The target was small ribosomal subunit protein bS6: MPLYEHVLIARQDLSNAQAESLVEHFGTVLSDNGGTLVDSEYWGVKTMAYKIKKNRKGHYAMMRTDAPAPAVQEMERLMRLHDDVMRVMTIKVDAHEDGPSVQMQKRDERRERR

The starting nanobody, numbered sequentially along its chain, was: QVQLVETGGGLVQPGGSLRLSCTASGFFFKYSHMNWVRQAPGKGLEWLSGIRGSAQYIYYADSVKGRFTISRDNAKNTLYLQMNSLQPDDTAVYFCAKPKRFKFRDSFSLEPLAYWGQGTQVTVSS

Co-folded model of the target and the binder:
Amino acid sequence: MPLYEHVLIARQDLSNAQAESLVEHFGTVLSDNGGTLVDSEYWGVKTMAYKIKKNRKGHYAMMRTDAPAPAVQEMERLMRLHDDVMRVMTIKVDAHEDGPSVQMQKRDERRERR
Amino acid sequence: QVQLVETGGGLVQPGGSLRLSCTASGFFFKYSHMNWVRQAPGKGLEWLSGIRGSAQYIYYADSVKGRFTISRDNAKNTLYLQMNSLQPDDTAVYFCAKPKRFKFRDSFSLEPLAYWGQGTQVTVSS
Repeated sequence: MPLYEHVLIARQDLSNAQAESLVEHFGTVLSDNGGTLVDSEYWGVKTMAYKIKKNRKGHYAMMRTDAPAPAVQEMERLMRLHDDVMRVMTIKVDAHEDGPSVQMQKRDERRERR
Repeated sequence: QVQLVETGGGLVQPGGSLRLSCTASGFFFKYSHMNWVRQAPGKGLEWLSGIRGSAQYIYYADSVKGRFTISRDNAKNTLYLQMNSLQPDDTAVYFCAKPKRFKFRDSFSLEPLAYWGQGTQVTVSS
């Protein structure tokens, strides 16, 4: 099946745990439609390039998926309708990397230096 | 932030029943997969049951299948465990727990569980 990576941006005023719950929800949507959430990462609150709904910041999360296109399309449709989701970006990839992304590696390095 | 608070434990005679509750806050309970886990005296953790946010899929460990029933009320942000036909070896601290990261294959096991309540004691004794 095709492989994708998704970046989800959720509104700033959610808690970290609420943003993580959105990823949990959309992973369930994907699996109910024949796909698989392979892995996910929560990247934290980050500044966006431009404002969305008067927000300059948002909760960023990444999802690695293995799913038929119709499953991804349904998940994206529901993401676009969700009041707490500001943006979703999807790319098709040839392979998923094992282990943490560069975003997680940078975050972990910052925590260790504290 | 994330809080999980278990209630409903106590002393019960063999063959008795108890209903545990877990009240949740600080996250979107309706989207979260929730789990019950227990720890008997001097033993490791034992995963008992799990339920998806929609309650569409429910899973049980073989040790409790048929005796325990997991359920949830998303309007009250509350997870339940109905425990019937209790025996002395069900004596344990019972925890509700949720994952921090979600992988489909690992949703209903001990490994992804990152948020835990403080637990409630269940004692089954004559």

All structures were predicted, and each effect on binding was assessed from the modelled interface rather than measured.

In the first step, K103R in the binder's CDR3 was predicted to be tolerated, with no real change. Lysine had rested against target D39, and arginine formed a salt bridge with it. Both side chains are positive, which may explain why the new pairing added little. The starting design remained the reference, the best design so far and the basis for the next step.

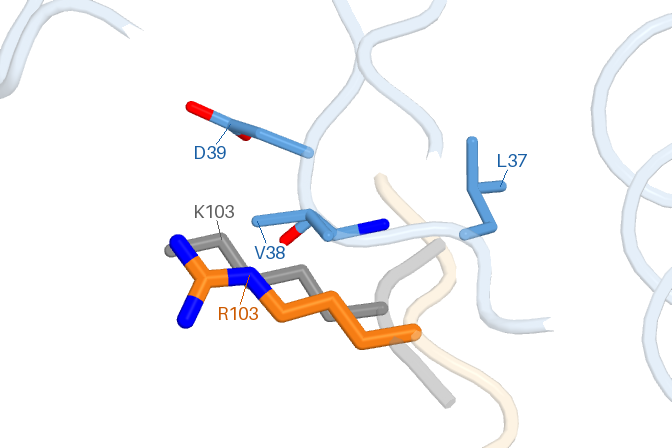
K103R beside target L37, V38 and D39, with the old side chain gray, the new one orange and target residues blue. The close-ups each come from a single predicted structure, whose polar contacts are dashed; the text counts only contacts that most of the models share.

Step 2 combined Y31T in CDR1 with K100F in CDR3 and was predicted to be severely damaging. Y31 had lain against target S21, L22 and H25 and hydrogen-bonded to H82, while K100 had met target E20. The variant could not be placed reliably on the target. Threonine is probably too short to replace the tyrosine, but the two mutations were not tested apart.

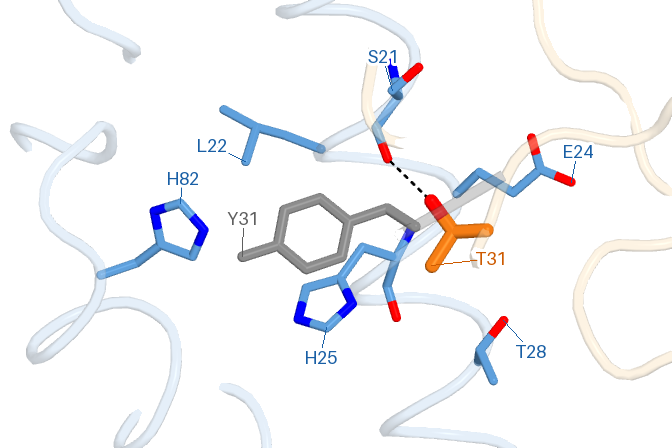
Y31T among target S21, L22, H25 and H82.

K100H and F102P, paired in CDR3 in step 3, were predicted to be damaging. Histidine only grazed target E20, and proline kept the phenylalanine's contact with target E24 but not those with G27 and L37. Lost packing, the loss of a positive charge near E20 or proline's constraint on the backbone could each have contributed.

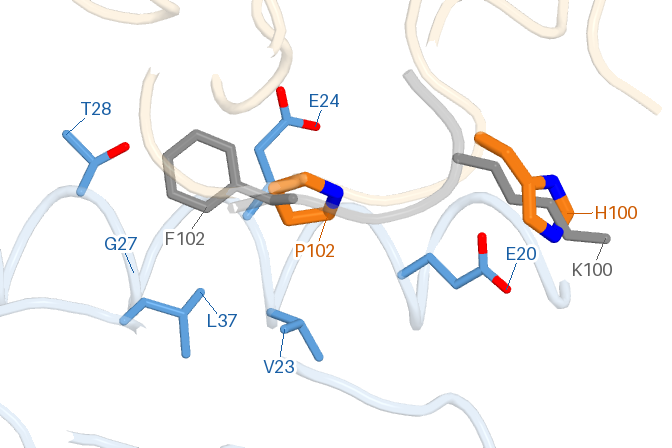
K100H and F102P near target E20, E24, G27 and L37.

Step 4 made F102V alone, and the prediction was advantageous. Valine touched only target E24, whereas phenylalanine had also reached G27 and L37, so the contacts did not explain the gain. A smaller, branched side chain may have suited the loop's shape better. This variant became the reference.

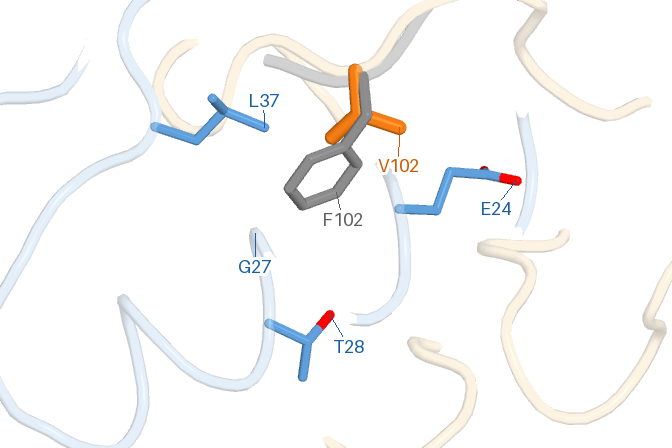
F102V with target E24, G27, T28 and L37.

The CDR1 mutation S32L, in step 5, was predicted to be highly damaging. Serine had hydrogen-bonded to S21 and E24 on a target helix, and with leucine no dependable binding arrangement emerged. Leucine's side chain cannot make those bonds and was probably too bulky for this polar spot.

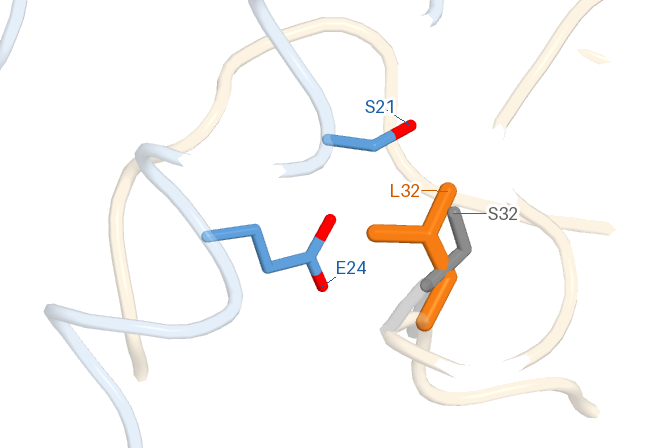
S32L next to target S21 and E24.

Step 6 brought Q56K in CDR2 together with P99S in CDR3, a pair predicted to be strongly advantageous. Glutamine had made no consistent contact, whereas lysine formed a salt bridge with target D32. Proline had only brushed target E24, whereas serine hydrogen-bonded to it. Each mutation thus gave an acidic side chain a partner, though their shares of the gain were not separated.

Elsewhere, binder H33 settled against target E24, and binder R52 and Y57 against target T28. Binder F28 lost a backbone hydrogen bond to target S21, and binder F104 left target S31. Both mutations joined F102V in the new reference.

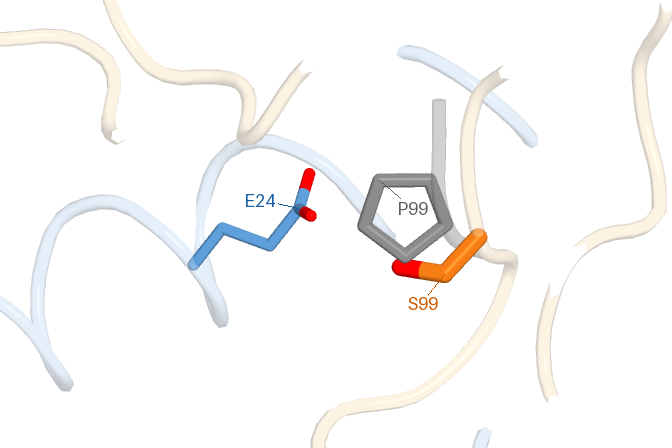
P99S beside target E24.

In step 7, F28H in CDR1 was predicted to be severely damaging. Phenylalanine had covered target L14, Q18, S21 and L22, but histidine retained only Q18 and S21. The contacts lost were the two leucines, suggesting that this patch needed a hydrophobic ring and was poorly served by a smaller, polar one.

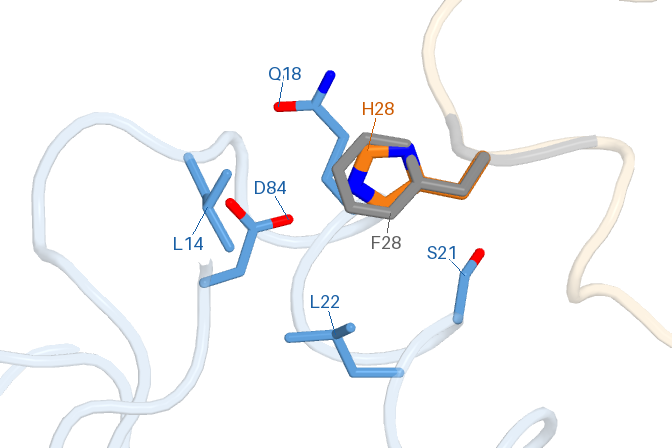
F28H among target L14, Q18, S21 and L22.

For R52L in CDR2, step 8, the predicted effect was damaging. Arginine had lain along target T28 and hydrogen-bonded to S31, whereas leucine scarcely reached T28. The bond from binder S99 to target E24 also disappeared. Leucine apparently lacked the length and polar tip to serve both helix residues.

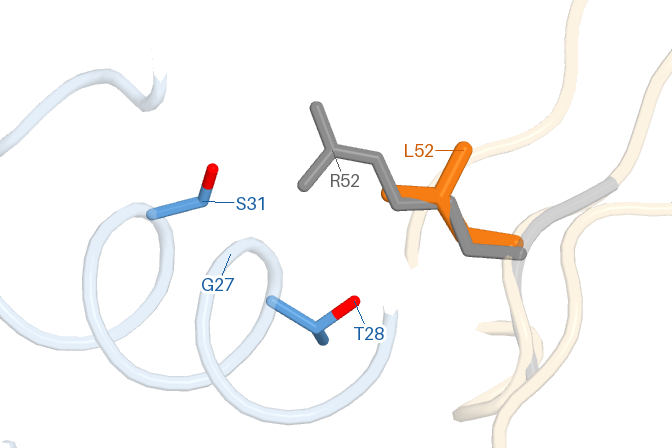
R52L near target G27, T28 and S31.

Step 9, H33K in CDR1 with K100T in CDR3, was predicted to be very damaging. K33 kept the backbone hydrogen bond to target E24 but lost the histidine's packing against it. T100 hardly met target E20, and any benefit of removing a positive charge near target R107 and R111 was evidently outweighed. CDR3 loosened too, as binder S99, V102 and F104 lost contacts with target E24, L37 and V38, respectively. Neither mutation could be blamed alone.

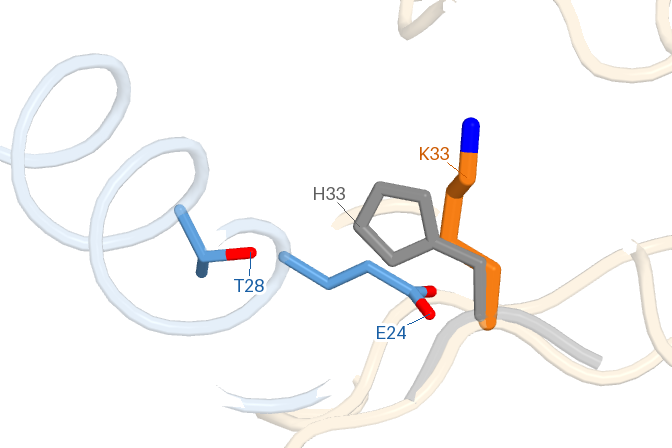
H33K beside target E24 and T28.

Two CDR1 mutations, F28L and Y31S, made up step 10 and were predicted to be severely damaging. The two rings had shared target S21 and L22, with F28 extending to target L14 and Q18, and Y31 to target H25 and H82. Without them, the model found no convincing placement, plausibly because so much packing surface went at once.

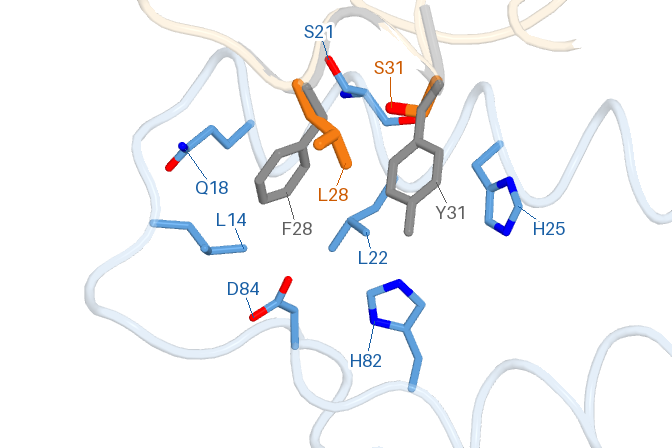
F28L and Y31S, laid onto the reference pose, with target L14, S21, L22, H25 and H82.

K56Y, in step 11, was predicted to be strongly damaging. The salt bridge to target D32 vanished, and tyrosine found no lasting partner. Binder R52 lost its packing on target T28, binder S99 lost its bond to target E24, and the backbone of binder F104 switched from target V38 to L37. New contacts with target S21 and G27 did not compensate, which suggested that the charge at binder position 56 mattered.

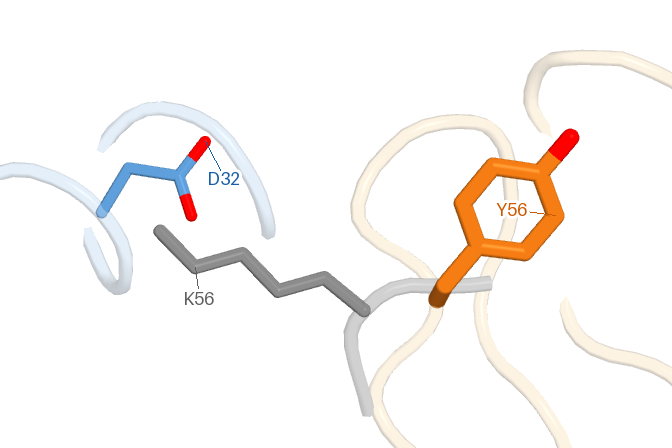
K56Y near target D32.

Step 12 paired H33S with V102F, a combination predicted to be damaging. Serine kept the backbone bond to target E24 and replaced histidine's packing with another hydrogen bond. In the reference, V102 by now lay against target L37 and bonded through its backbone to target S40, but phenylalanine met E24 instead. Binder Y57 also lost contacts with target T28, S31 and the D32 backbone, so the cost may have been spread over several loops.

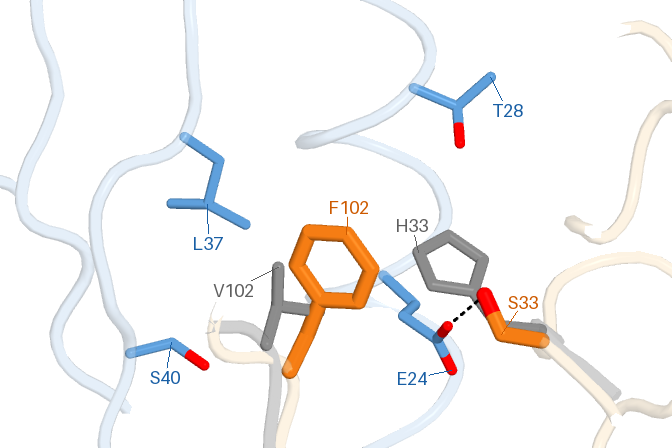
H33S and V102F with target E24, T28, L37 and S40.

At the end of CDR3, Y115W was predicted to be damaging in step 13. Tyrosine had hydrogen-bonded to target E20, which tryptophan only skimmed. Binder Y31 gained packing on target H82, but this seemingly did not make up for the missing hydroxyl.

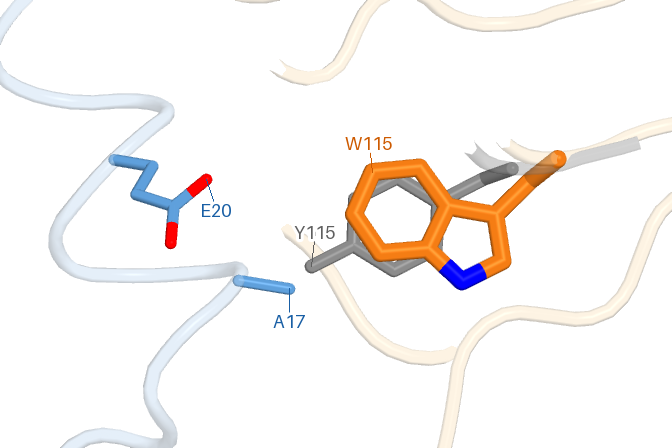
Y115W beside target A17 and E20.

In step 14, K56R was predicted to be tolerated, leaving the design about level with the reference. Arginine preserved the salt bridge to target D32, although the backbone bond between binder F104 and target V38 was lost. Set beside the tyrosine result, this implied that either long, positive side chain could serve here. The reference kept its lysine.

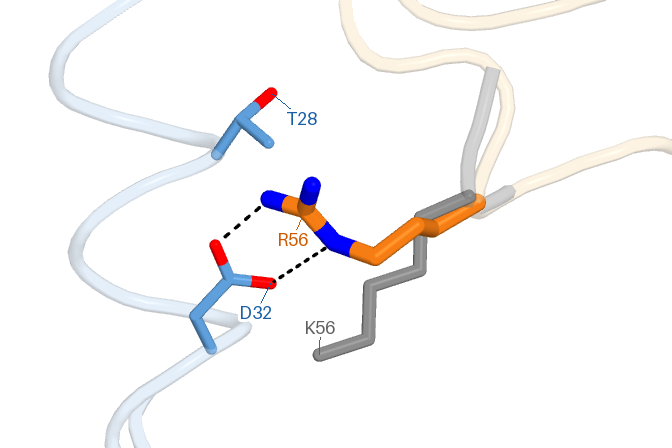
K56R with target T28 and D32.

S99H and F104W, both in CDR3, were together predicted to be damaging in step 15. Histidine lost serine's hydrogen bond to target E24 and made no stable contact of its own. Tryptophan leaned on target L37 in place of the backbone pairing with V38, and binder Y115 lost its bond to target E20. One or both larger side chains may have displaced the loop.

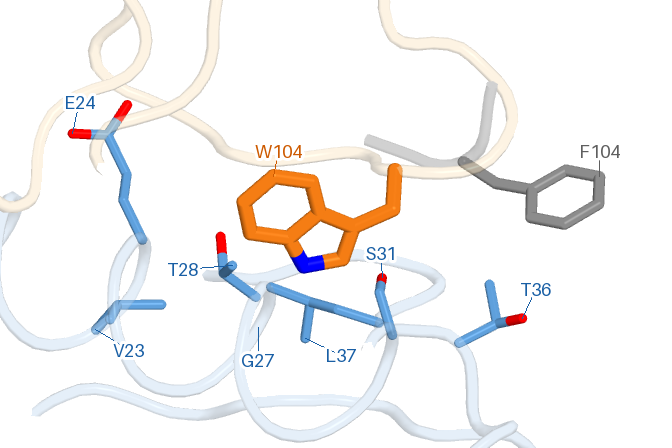
F104W, with the old binder laid onto the new pose, near target G27, S31, T36 and L37.

The prediction for step 16, Y31H with R52L, was severely damaging. No trustworthy complex was obtained once the tyrosine over target S21, L22 and H25 and the arginine at target T28 and S31 were both replaced. R52L alone had cost less, so histidine probably added to the harm, perhaps by falling short of target H82.

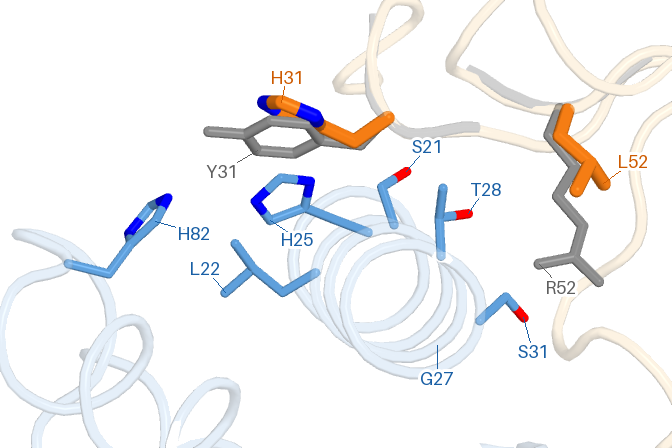
Y31H and R52L, laid onto the reference pose, with target L22, H25, T28, S31 and H82.

Step 17 introduced R52T, which was predicted to be highly damaging. Threonine held neither of arginine's contacts with target T28 and S31. Nearby, binder Y57 lost its packing on those residues and its bond to the target D32 backbone, while binder F28 regained a backbone bond to target S21. Arginine may therefore have helped to seat the rest of CDR2.

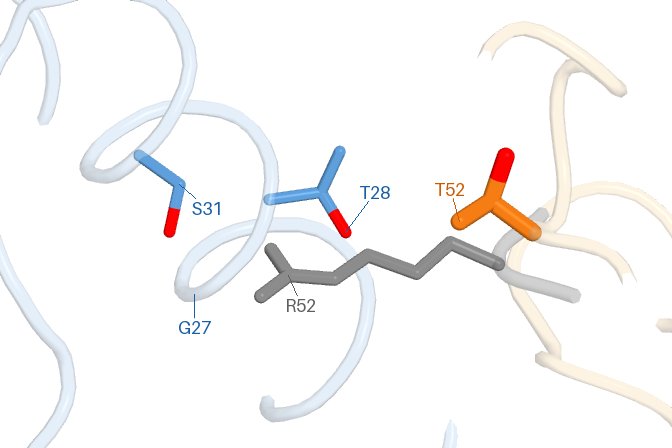
R52T near target G27, T28 and S31.

In step 18, S99R with V102F was predicted to be very damaging. Despite its complementary charge, arginine made only glancing contact with target E24, to which serine had hydrogen-bonded. Phenylalanine this time kept valine's contacts with target L37 and S40. That pointed toward a poor fit at binder position 99, although phenylalanine had already fared worse than valine and could have shared the blame.

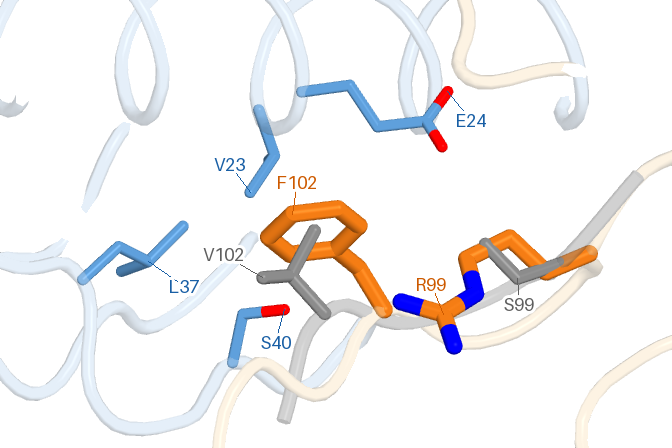
S99R and V102F with target V23, E24, L37 and S40.

Y31T and K103F, combined in step 19, were predicted to be severely damaging. They removed the ring that had spanned target S21, L22, H25 and H82, along with the positive side chain beside target D39, and the binder's position became uncertain. This matched the other variants lacking Y31, though each carried a second mutation.

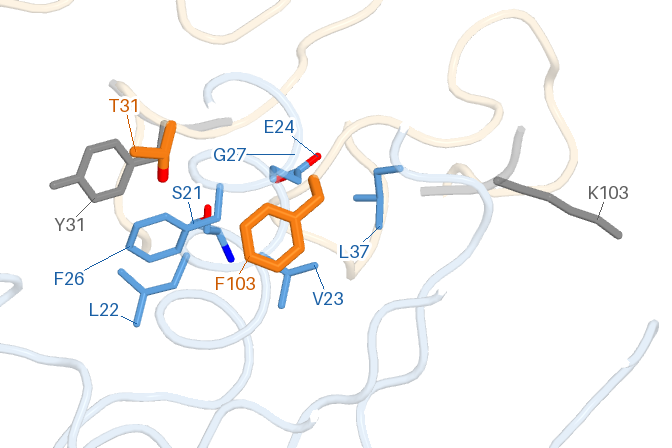
Y31T and K103F, laid onto the reference pose, with target S21, L22, E24 and L37.

The best design overall was the reference from step 6, carrying Q56K, P99S and F102V. It had a confidently modelled interface and was predicted to bind far better than the start.

Its sequence was: QVQLVETGGGLVQPGGSLRLSCTASGFFFKYSHMNWVRQAPGKGLEWLSGIRGSAKYIYYADSVKGRFTISRDNAKNTLYLQMNSLQPDDTAVYFCAKSKRVKFRDSFSLEPLAYWGQGTQVTVSS

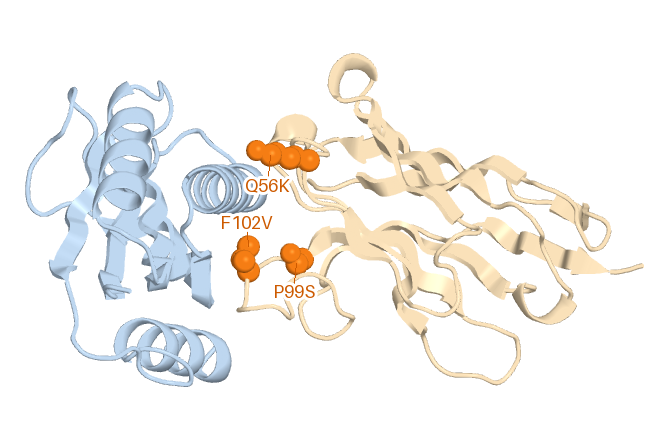
The final complex, with the target pale blue, the binder pale orange and the Q56K, P99S and F102V side chains as orange spheres.

Overall, the predictions favored a binder that followed the target helix with aromatic rings at one end and polar partners for the acidic residues along it. In CDR1, that meant a hydrophobic F28 over target L14 and L22, a small polar S32 near target S21 and, on the evidence of paired mutations only, Y31 reaching target H25 and H82. In CDR2, they favored the long R52 across target T28 and S31, with Y57 alongside, and lysine or arginine at position 56 facing target D32.

Around target E24, the preferred design placed H33, a small hydrogen-bonding S99 and a salt bridge from K98, which was never varied. Further along CDR3, the predictions favored valine over phenylalanine at 102, accepted either lysine or arginine at 103 beside target D39, and preferred Y115 with its hydroxyl at target E20. They argued against shrinking the CDR1 rings at 28 and 31, adding bulk at 32 or probably 99, shortening R52, and removing the positive charge at 56.